Scientist: A loop of the target carries a phenylalanine, in a site otherwise rich in lysine and arginine. The target is an ArsR family transcriptional regulator from Pseudomonadota, possibly a single domain of it.

Target: MNGAVIYAKTRKGLEELTHRTAAVPQKVRSILILVDGKTRCSELLQKCSFISECKEHLEWLERNGLIEAVGTTNAPGAIASDAPPIPSQAPVTISPKKALIQLAQELLGAHSGAVVQRLQDSGDEHDALVQTLERCHKLIRLSIDEKKAEQFRQRGSALLAQD

Starting minibinder: SNRFMKEVLLYLYKDFRKELRKKLKGKGLSKSEFARILFREFLKALIKNGLYELADYVVDNVDDDEFEDDEEIERFIRSF

Predicted complex (target, then binder):
Amino acid sequence: MNGAVIYAKTRKGLEELTHRTAAVPQKVRSILILVDGKTRCSELLQKCSFISECKEHLEWLERNGLIEAVGTTNAPGAIASDAPPIPSQAPVTISPKKALIQLAQELLGAHSGAVVQRLQDSGDEHDALVQTLERCHKLIRLSIDEKKAEQFRQRGSALLAQD
Amino acid sequence: SNRFMKEVLLYLYKDFRKELRKKLKGKGLSKSEFARILFREFLKALIKNGLYELADYVVDNVDDDEFEDDEEIERFIRSF
């Protein structure tokens, strides 16, 4: 199975999710639900590593026409291709959202992914970022470390308090 | 898609609970001690595996992690 392939649900796969049949056990349905058309097979295998024989079930889903390959991604790990055109270097001012993302990466390192995604999905306005800051604090507190959660809240609030 | 996210969360939670109970068998944990460990370790596992949308569903809907037992956690997930 090629880890760079992106799978998506077929029409048959979507119909199977709507009609609960005994032929597709809950384990396999859960894997089918996770196939979203945006995730490389290697990443999908990581996401469903809770589920035994996930690779075999993905192959079964493809054989039975419930999922299909819709593309491939080349080595996105080699170069982060989400760099926008870089304007001329170095306004030192960073948007509050970007400052919060940098703070999350500093405090949480390899554990920052969920917080970074939540910040990226947030609106840019002050009230949205304040709300998102509290939600990120809760995520860090429940899943990582209470001390780091409080550090993120305190330093994040200071960042959002700057004009 | 929210009903499908609940379905996946319930399956993953029940499977994770079963495996964690095996690992912690004989440790003398109270129901609430087991529930707290279970909830935290489940959230950590969701994040470790990149299941951020599922972790967000849990975190956005919980007030705190003070569950009395693992069945309360299951009812919480079912209430989504």
């Amino acid at each position: 199975m090629n880890g760079a392939v992106i799978y998506a649900k077929t029409r048959k796969g979507l119909e199977e999710l709507t009609h609960r049949t005994a032929a597709v056990p809950q384990k396999v349905r859960s894997i089918l639900i996770l196939v979203d058309g945006k995730t490389r097979c290697s990443e999908l295998l990581q996401k469903c590593s809770f589920i035994s024989e996930c690779k075999e079930h993905l192959e079964w889903l493809e054989r039975n026409g419930l999922i299909e390959a819709v593309g491939t991604t080349n080595a996105p790990g080699a170069i982060a291709s989400d760099a926008p055109p870089i304007p001329s270097q170095a306004p030192v001012t960073i948007s509050p959202k970007k400052a919060l993302i940098q703070l999350a990466q500093e405090l949480l390192g390899a554990h920052s992914g969920a917080v970074v995604q939540r910040l990226q999905d947030s609106g840019d306005e002050h009230d949205a970022l304040v709300q998102t800051l509290e939600r990120c604090h809760k995520l860090i507190r429940l899943s990582i470390d209470e001390k780091k959660a409080e550090q993120f809240r305190q330093r994040g609030s200071a960042l959002l308090a700057q004009d | 898609s929210n009903r499908f996210m609940k379905e996946v969360l319930l399956y993953l939670y029940k499977d994770f609970r079963k495996e964690l109970r095996k690992k912690l068998k004989g440790k003398g944990l109270s129901k609430s001690e087991f529930a707290r460990i279970l909830f935290r370790e489940f959230l950590k596992a969701l994040i470790k595996n990149g299941l951020y949308e599922l972790a967000d569903y849990v975190v956005d809907n919980v007030d705190d992690d003070e569950f009395e037992d693992d069945e309360e956690i299951e009812r919480f997930i079912r209430s989504f």

Colleague: That is the target's Phe50, which the binder's first two helices pack against. All the structures and binding outcomes here are computational predictions, not measurements.

Scientist: With the starting design as the reference, what does V8M/D15N/R40A/L43Y do?

Colleague: It ranks far worse, with no reliable pose. In the reference, the binder's Val8 in helix 1 rests on the target's Ser30 and Ile33, while Asp15 hardly reaches Phe50. In helix 2, Arg40 hydrogen-bonds to the target's Arg141 backbone and Leu43 lies against Leu142 and Ser143. Alanine cannot make that bond, and methionine and tyrosine may crowd their sites.

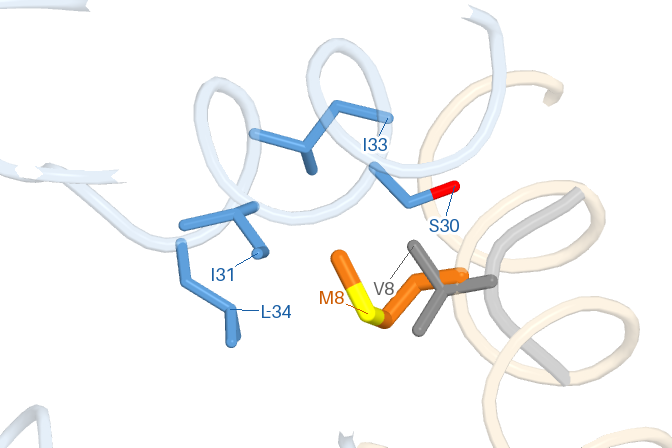
V8M near the target's Ser30 and Ile33, with the old side chain gray, the new one orange and target residues blue. In every panel, a dashed line is a polar contact in that particular model; the text goes by what most predictions agree on, which may be fewer bonds.

Scientist: What about F39L/R40G/I47L/G50L?

Colleague: Predicted affinity falls steeply, and the placement is uncertain. The binder's Phe39 has no lasting target contact, Ile47 in helix 2 meets the target's Ala114, and its loop residue Gly50 grazes Lys47. Putting glycine into a helix while removing one from a turn could disturb the fold.

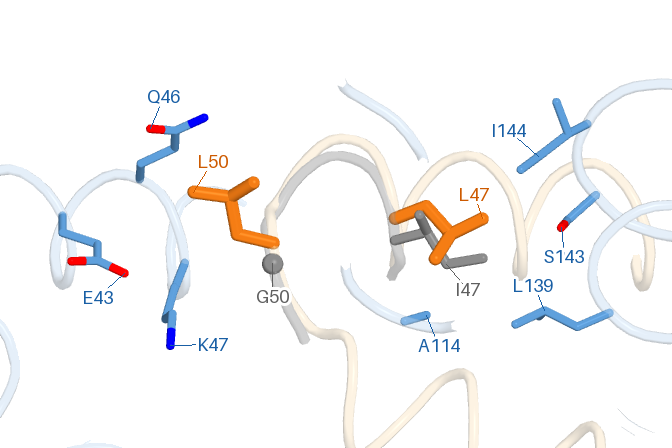
I47L and G50L with the target's Lys47, Ala114 and Ile144.

Scientist: And L51Y/V59W?

Colleague: The calculation strongly disfavors it and settles on no pose. The binder's loop residue Leu51 lies on the target's Lys47, and Val59 in helix 3 sits against Lys138, Leu139 and Leu142. Either aromatic ring may be too large.

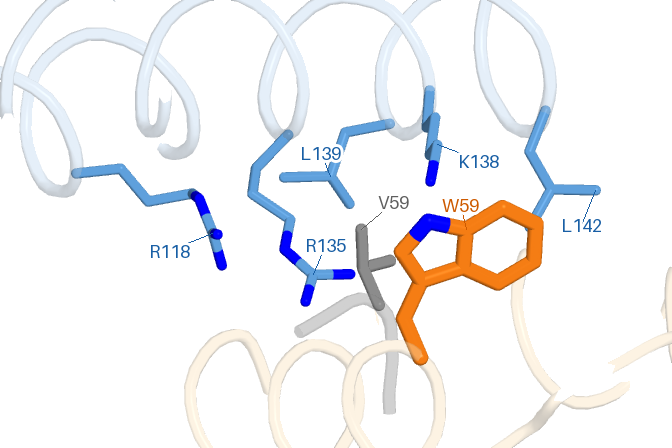
V59W among the target's Lys138, Leu139 and Leu142.

Scientist: How does K44R/K48I fare in helix 2?

Colleague: It comes out ahead in the prediction and becomes the reference. The binder's Arg44 keeps lysine's packing on the target's Ser143, adding a hydrogen bond to its backbone and contact with His111. Ile48 packs against Ala110 and His111, where Lys48 offered a backbone bond to Gln46. Arginine's wider hydrogen-bonding reach and isoleucine's nonpolar surface could both help. The pose also shifts, costing the binder's Glu7 its salt bridge to Arg20.

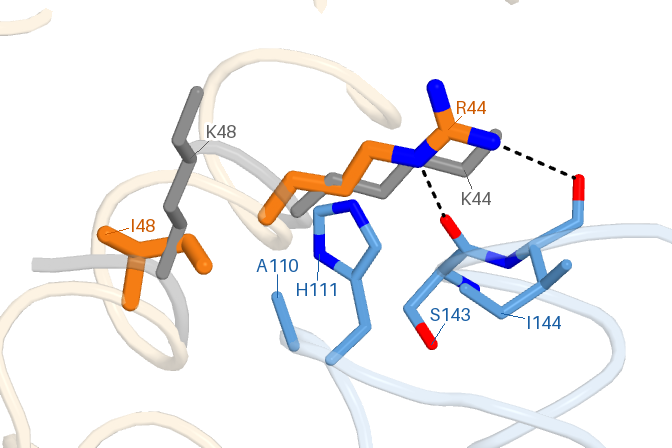
K44R and K48I near the target's Ala110, His111 and Ser143, with the old binder overlaid on the new pose.

Scientist: What happens with I47R/D56S?

Colleague: It ranks much worse and yields no trustworthy complex. The binder's Ile47 now lies on the target's His111 and Ala114, and Asp56 in helix 3 forms a salt bridge with Arg118. Trading away both nonpolar packing and a charge pair may be too much in this setting.

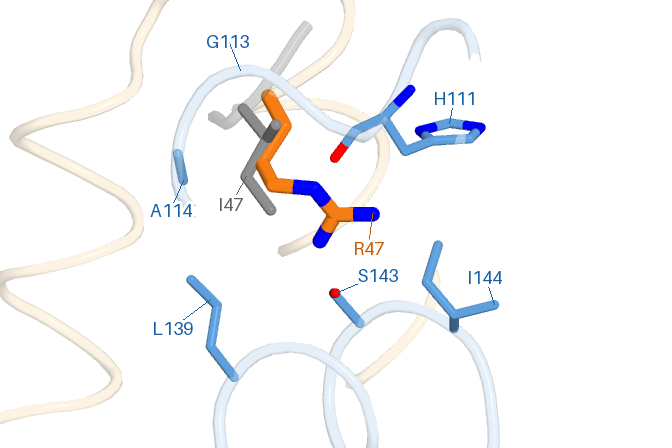
I47R near the target's His111 and Ala114, with the variant overlaid on the earlier pose.

Scientist: And D56S/V59A?

Colleague: Predicted affinity rises, so both edits carry forward. The binder's Ser56 replaces the salt bridge with hydrogen bonds to the target's Arg118. Ala59 retains the backbone bond to Lys138 and the packing on Leu139, but gives up Leu142. The pose moves, returning the binder's Phe4 to Leu17 and Ile33. Smaller side chains may let helix 3 seat better, though neither edit can be credited alone.

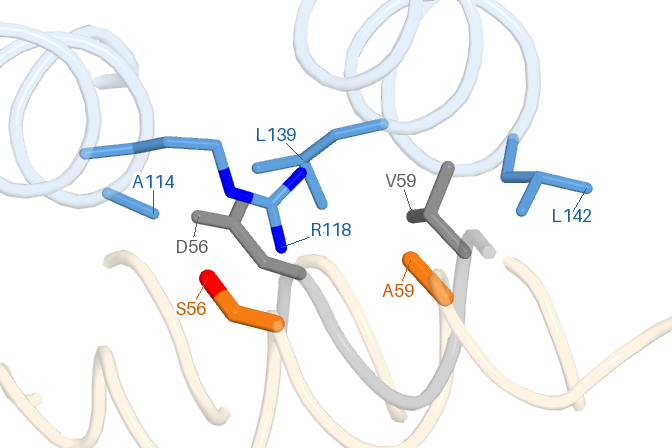
D56S and V59A near the target's Arg118, Leu139 and Leu142, with the old binder overlaid on the new pose.

Scientist: What does V8A/I47R give?

Colleague: It comes out far behind in the prediction, without a dependable pose. Alanine offers the target's Ser30 and Ile33 less surface than Val8 does, and arginine brings charge to the His111 and Ala114 patch. Either could contribute.

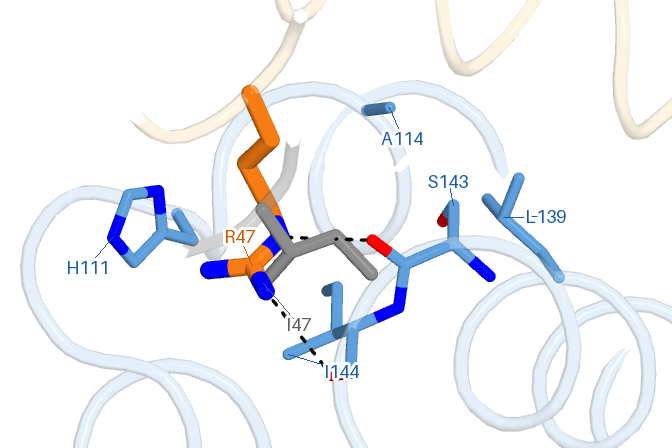
I47R beside the target's His111, Ala114 and Ser143.

Scientist: How about I48V/Y52L/S56A/A59G?

Colleague: Predicted affinity decreases sharply, and no clear arrangement emerges. Every side chain shrinks. The binder's Tyr52 in helix 3 covers the target's Gly113, Ala114 and Gln117, a surface that plausibly suits a flat ring. Valine may cover less of Ala110 and His111, Ala56 lacks a hydroxyl for Arg118, and Gly59 could loosen the helix.

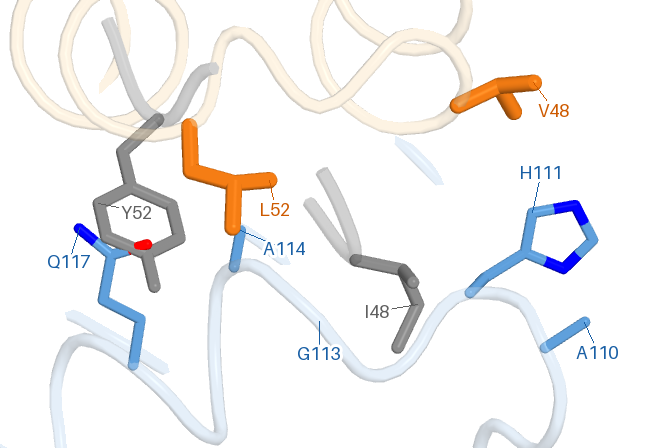
Y52L and I48V near the target's His111, Ala114 and Gln117.

Scientist: And Y11R/L43I/R44Y/D60E?

Colleague: This step is heavily disfavored by the calculation, with the pose unresolved. The binder's Tyr11 in helix 1 touches the target's Gln26, Lys27, Ser30 and Ile51, so arginine there could be repelled by Lys27. The other edits reshape the contact with Leu142, remove the arginine bonded to the Ser143 and Ile144 backbone, and lengthen the helix 3 acid paired with Arg118.

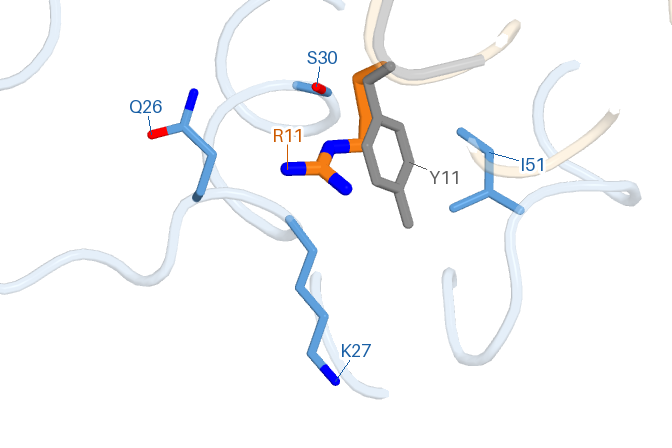
Y11R with the target's Gln26, Lys27, Ser30 and Ile51.

Scientist: What about L12I/I47R?

Colleague: It ranks far worse, with no convincing placement. The binder's Leu12 in helix 1 packs on the target's Phe50 and Ile51, and isoleucine's branching near the backbone could spoil that fit. Arg47 again replaces the nonpolar contact with His111 and Ala114, so the effects cannot be separated.

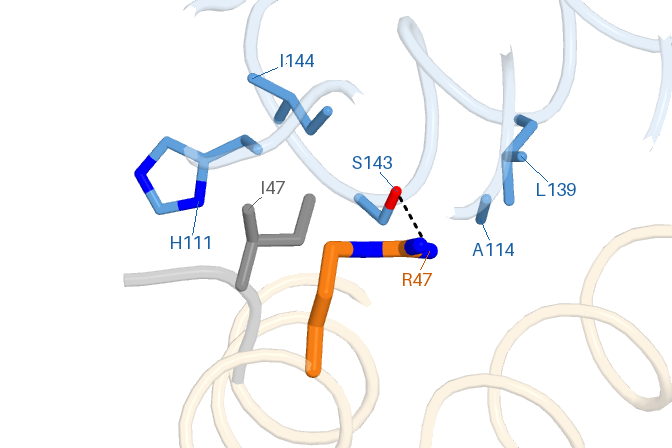
I47R near the target's His111, Ala114 and Ile144.

Scientist: What is the result of E7Q/L46Y?

Colleague: Predicted affinity falls a long way. The binder's Glu7 in helix 1 pairs with the target's Arg29 and hydrogen-bonds to Gln26, while Leu46 in helix 2 packs on Phe50. Neither replacement holds a stable target contact. The binder shifts, gaining contacts around Arg141 and Leu142 while helix 1 loses others. Lost charge pairing and an oversized ring are both plausible causes.

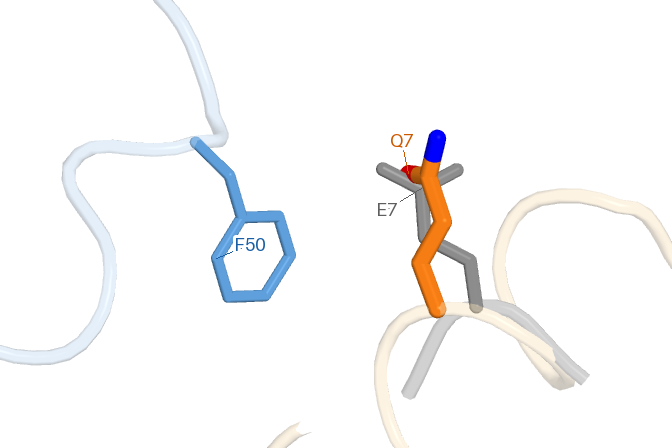
E7Q with the target's Phe50, the old binder overlaid on the new pose.

Scientist: And D15W/D60Y?

Colleague: The pair comes out far behind in the prediction, although both rings find partners. The binder's Trp15 packs on the target's Phe50, which aspartate only brushes. Tyr60 packs and hydrogen-bonds with Arg135 and makes a backbone bond to Lys138, but the salt bridge to Arg118 goes, as does Glu7's bond to Gln26. Removing acids may be costly against such a basic surface.

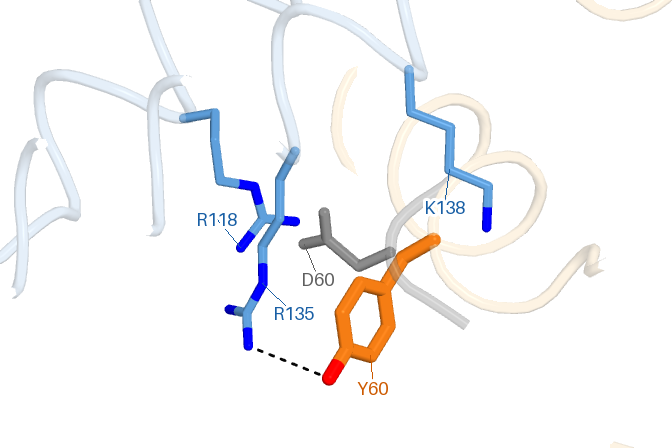
D60Y among the target's Arg118, Arg135 and Lys138.

Scientist: How does Y11D/I47R/I48K/A55L compare?

Colleague: Predicted affinity increases, making this the reference. The binder's Asp11 gives up tyrosine's packing on the target's Ile51 but forms a salt bridge with Lys27 and a hydrogen bond with Ser30. Asp15 now pairs with Lys27 too. Arg47 leaves Ala114, hydrogen-bonds to His111 and the Ser143 backbone, and packs on Ile144. Lys48 keeps the backbone bond to Gln46 but loses isoleucine's packing. In helix 3, Leu55 rests on Leu139 and Ser143, where alanine scarcely reaches.

Arg47 also appears in steps that rank far worse, so its value may depend on its companions. No single edit is isolated here.

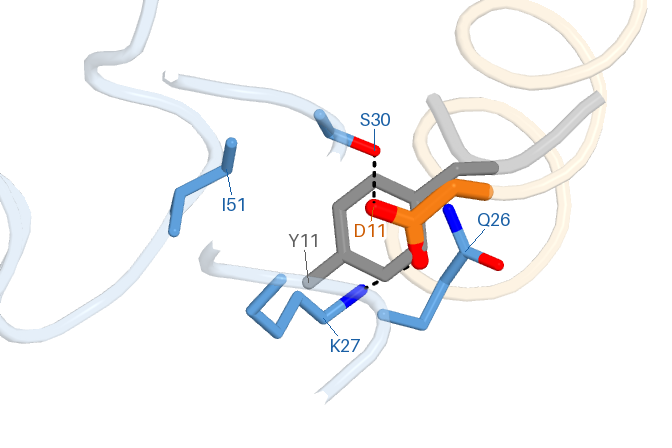
Y11D with the target's Gln26, Lys27, Ser30 and Ile51.

Scientist: What does V8N/Y52N/L55I/S56Q do?

Colleague: The calculation disfavors it by a wide margin and finds no reliable pose. Asparagine puts small polar groups where the binder's Val8 meets the target's Ile33 and Tyr52 covers Ala114, probably weakening the packing. Ile55 changes the shape against Leu139, and Gln56 enlarges a serine that now only skims Arg118.

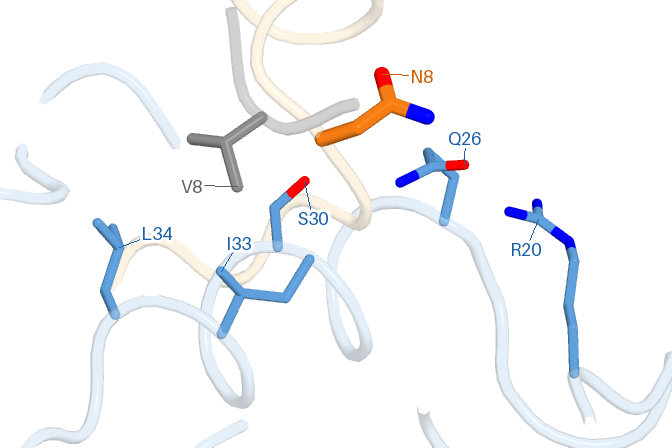
V8N near the target's Ser30 and Ile33, with the variant overlaid on the earlier pose.

Scientist: And D15Q/N49Q?

Colleague: It ranks worse. The binder's neutral Gln15 loses the salt bridge to the target's Lys27, and Asp11 loses its own as well. In helix 2, Gln49 retains asparagine's bond to Ser49 and packing on Phe50, but no longer packs on Lys47. The lost charge pairs are a likely cause, though the longer amide may contribute.

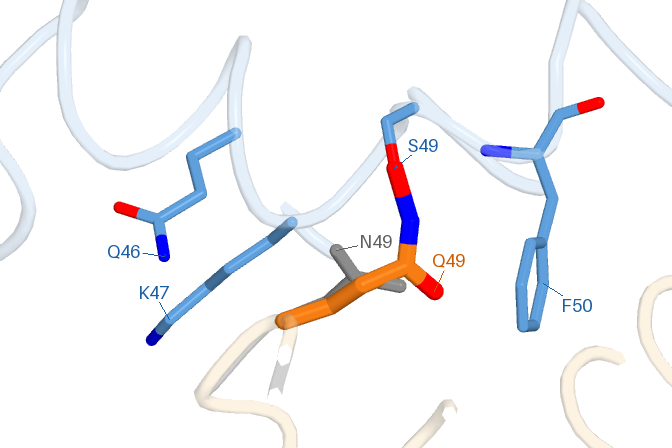
N49Q beside the target's Lys47, Ser49 and Phe50.

Scientist: Which design is best overall?

Colleague: The one carrying Y11D/K44R/I47R/A55L/D56S/V59A, with position 48 back to lysine. It ranks far better than the start, and its predicted interface is confident.

Final design: SNRFMKEVLLDLYKDFRKELRKKLKGKGLSKSEFARILFREFLRALRKNGLYELLSYVADNVDDDEFEDDEEIERFIRSF

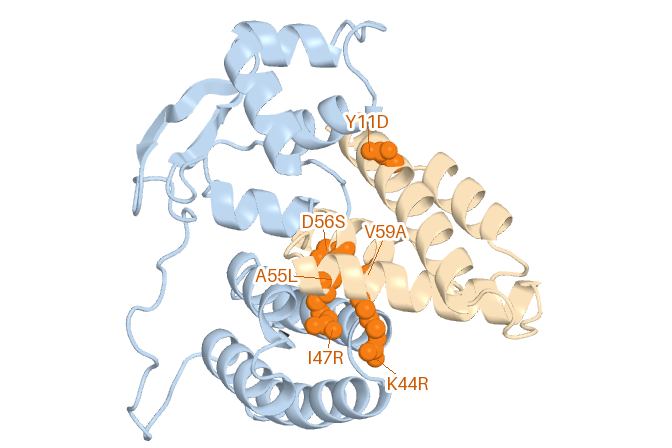
The whole final complex, with the target pale blue, the binder pale orange and side chains that differ from the start as orange spheres.

Scientist: So what does this target want from a binder?

Colleague: The predictions favor acids facing its basic residues: the binder's Glu7 at Arg20 and Arg29, Asp11 and Asp15 at Lys27, Asp60 at Arg118, and Asp65 at Arg141. They also favor nonpolar packing, with Phe4 and Val8 on the target's Ile33, Leu12 and Leu46 on Phe50, Leu43 on Leu142, Leu55 on Leu139, and Tyr52 over Ala114. The binder's Asn49 bonds to Ser49, Arg44 and Arg47 bond to the backbone at Ile144 and Ser143, and positions 56 and 59 do well small.

Combinations that neutralize the acids at 7, 15 or 60, replace Val8 or Tyr52, or put aromatic rings at 43, 46, 51 or 59 are disfavored. Since every step combines edits, these are tendencies of the predictions and remain uncertain for any single position.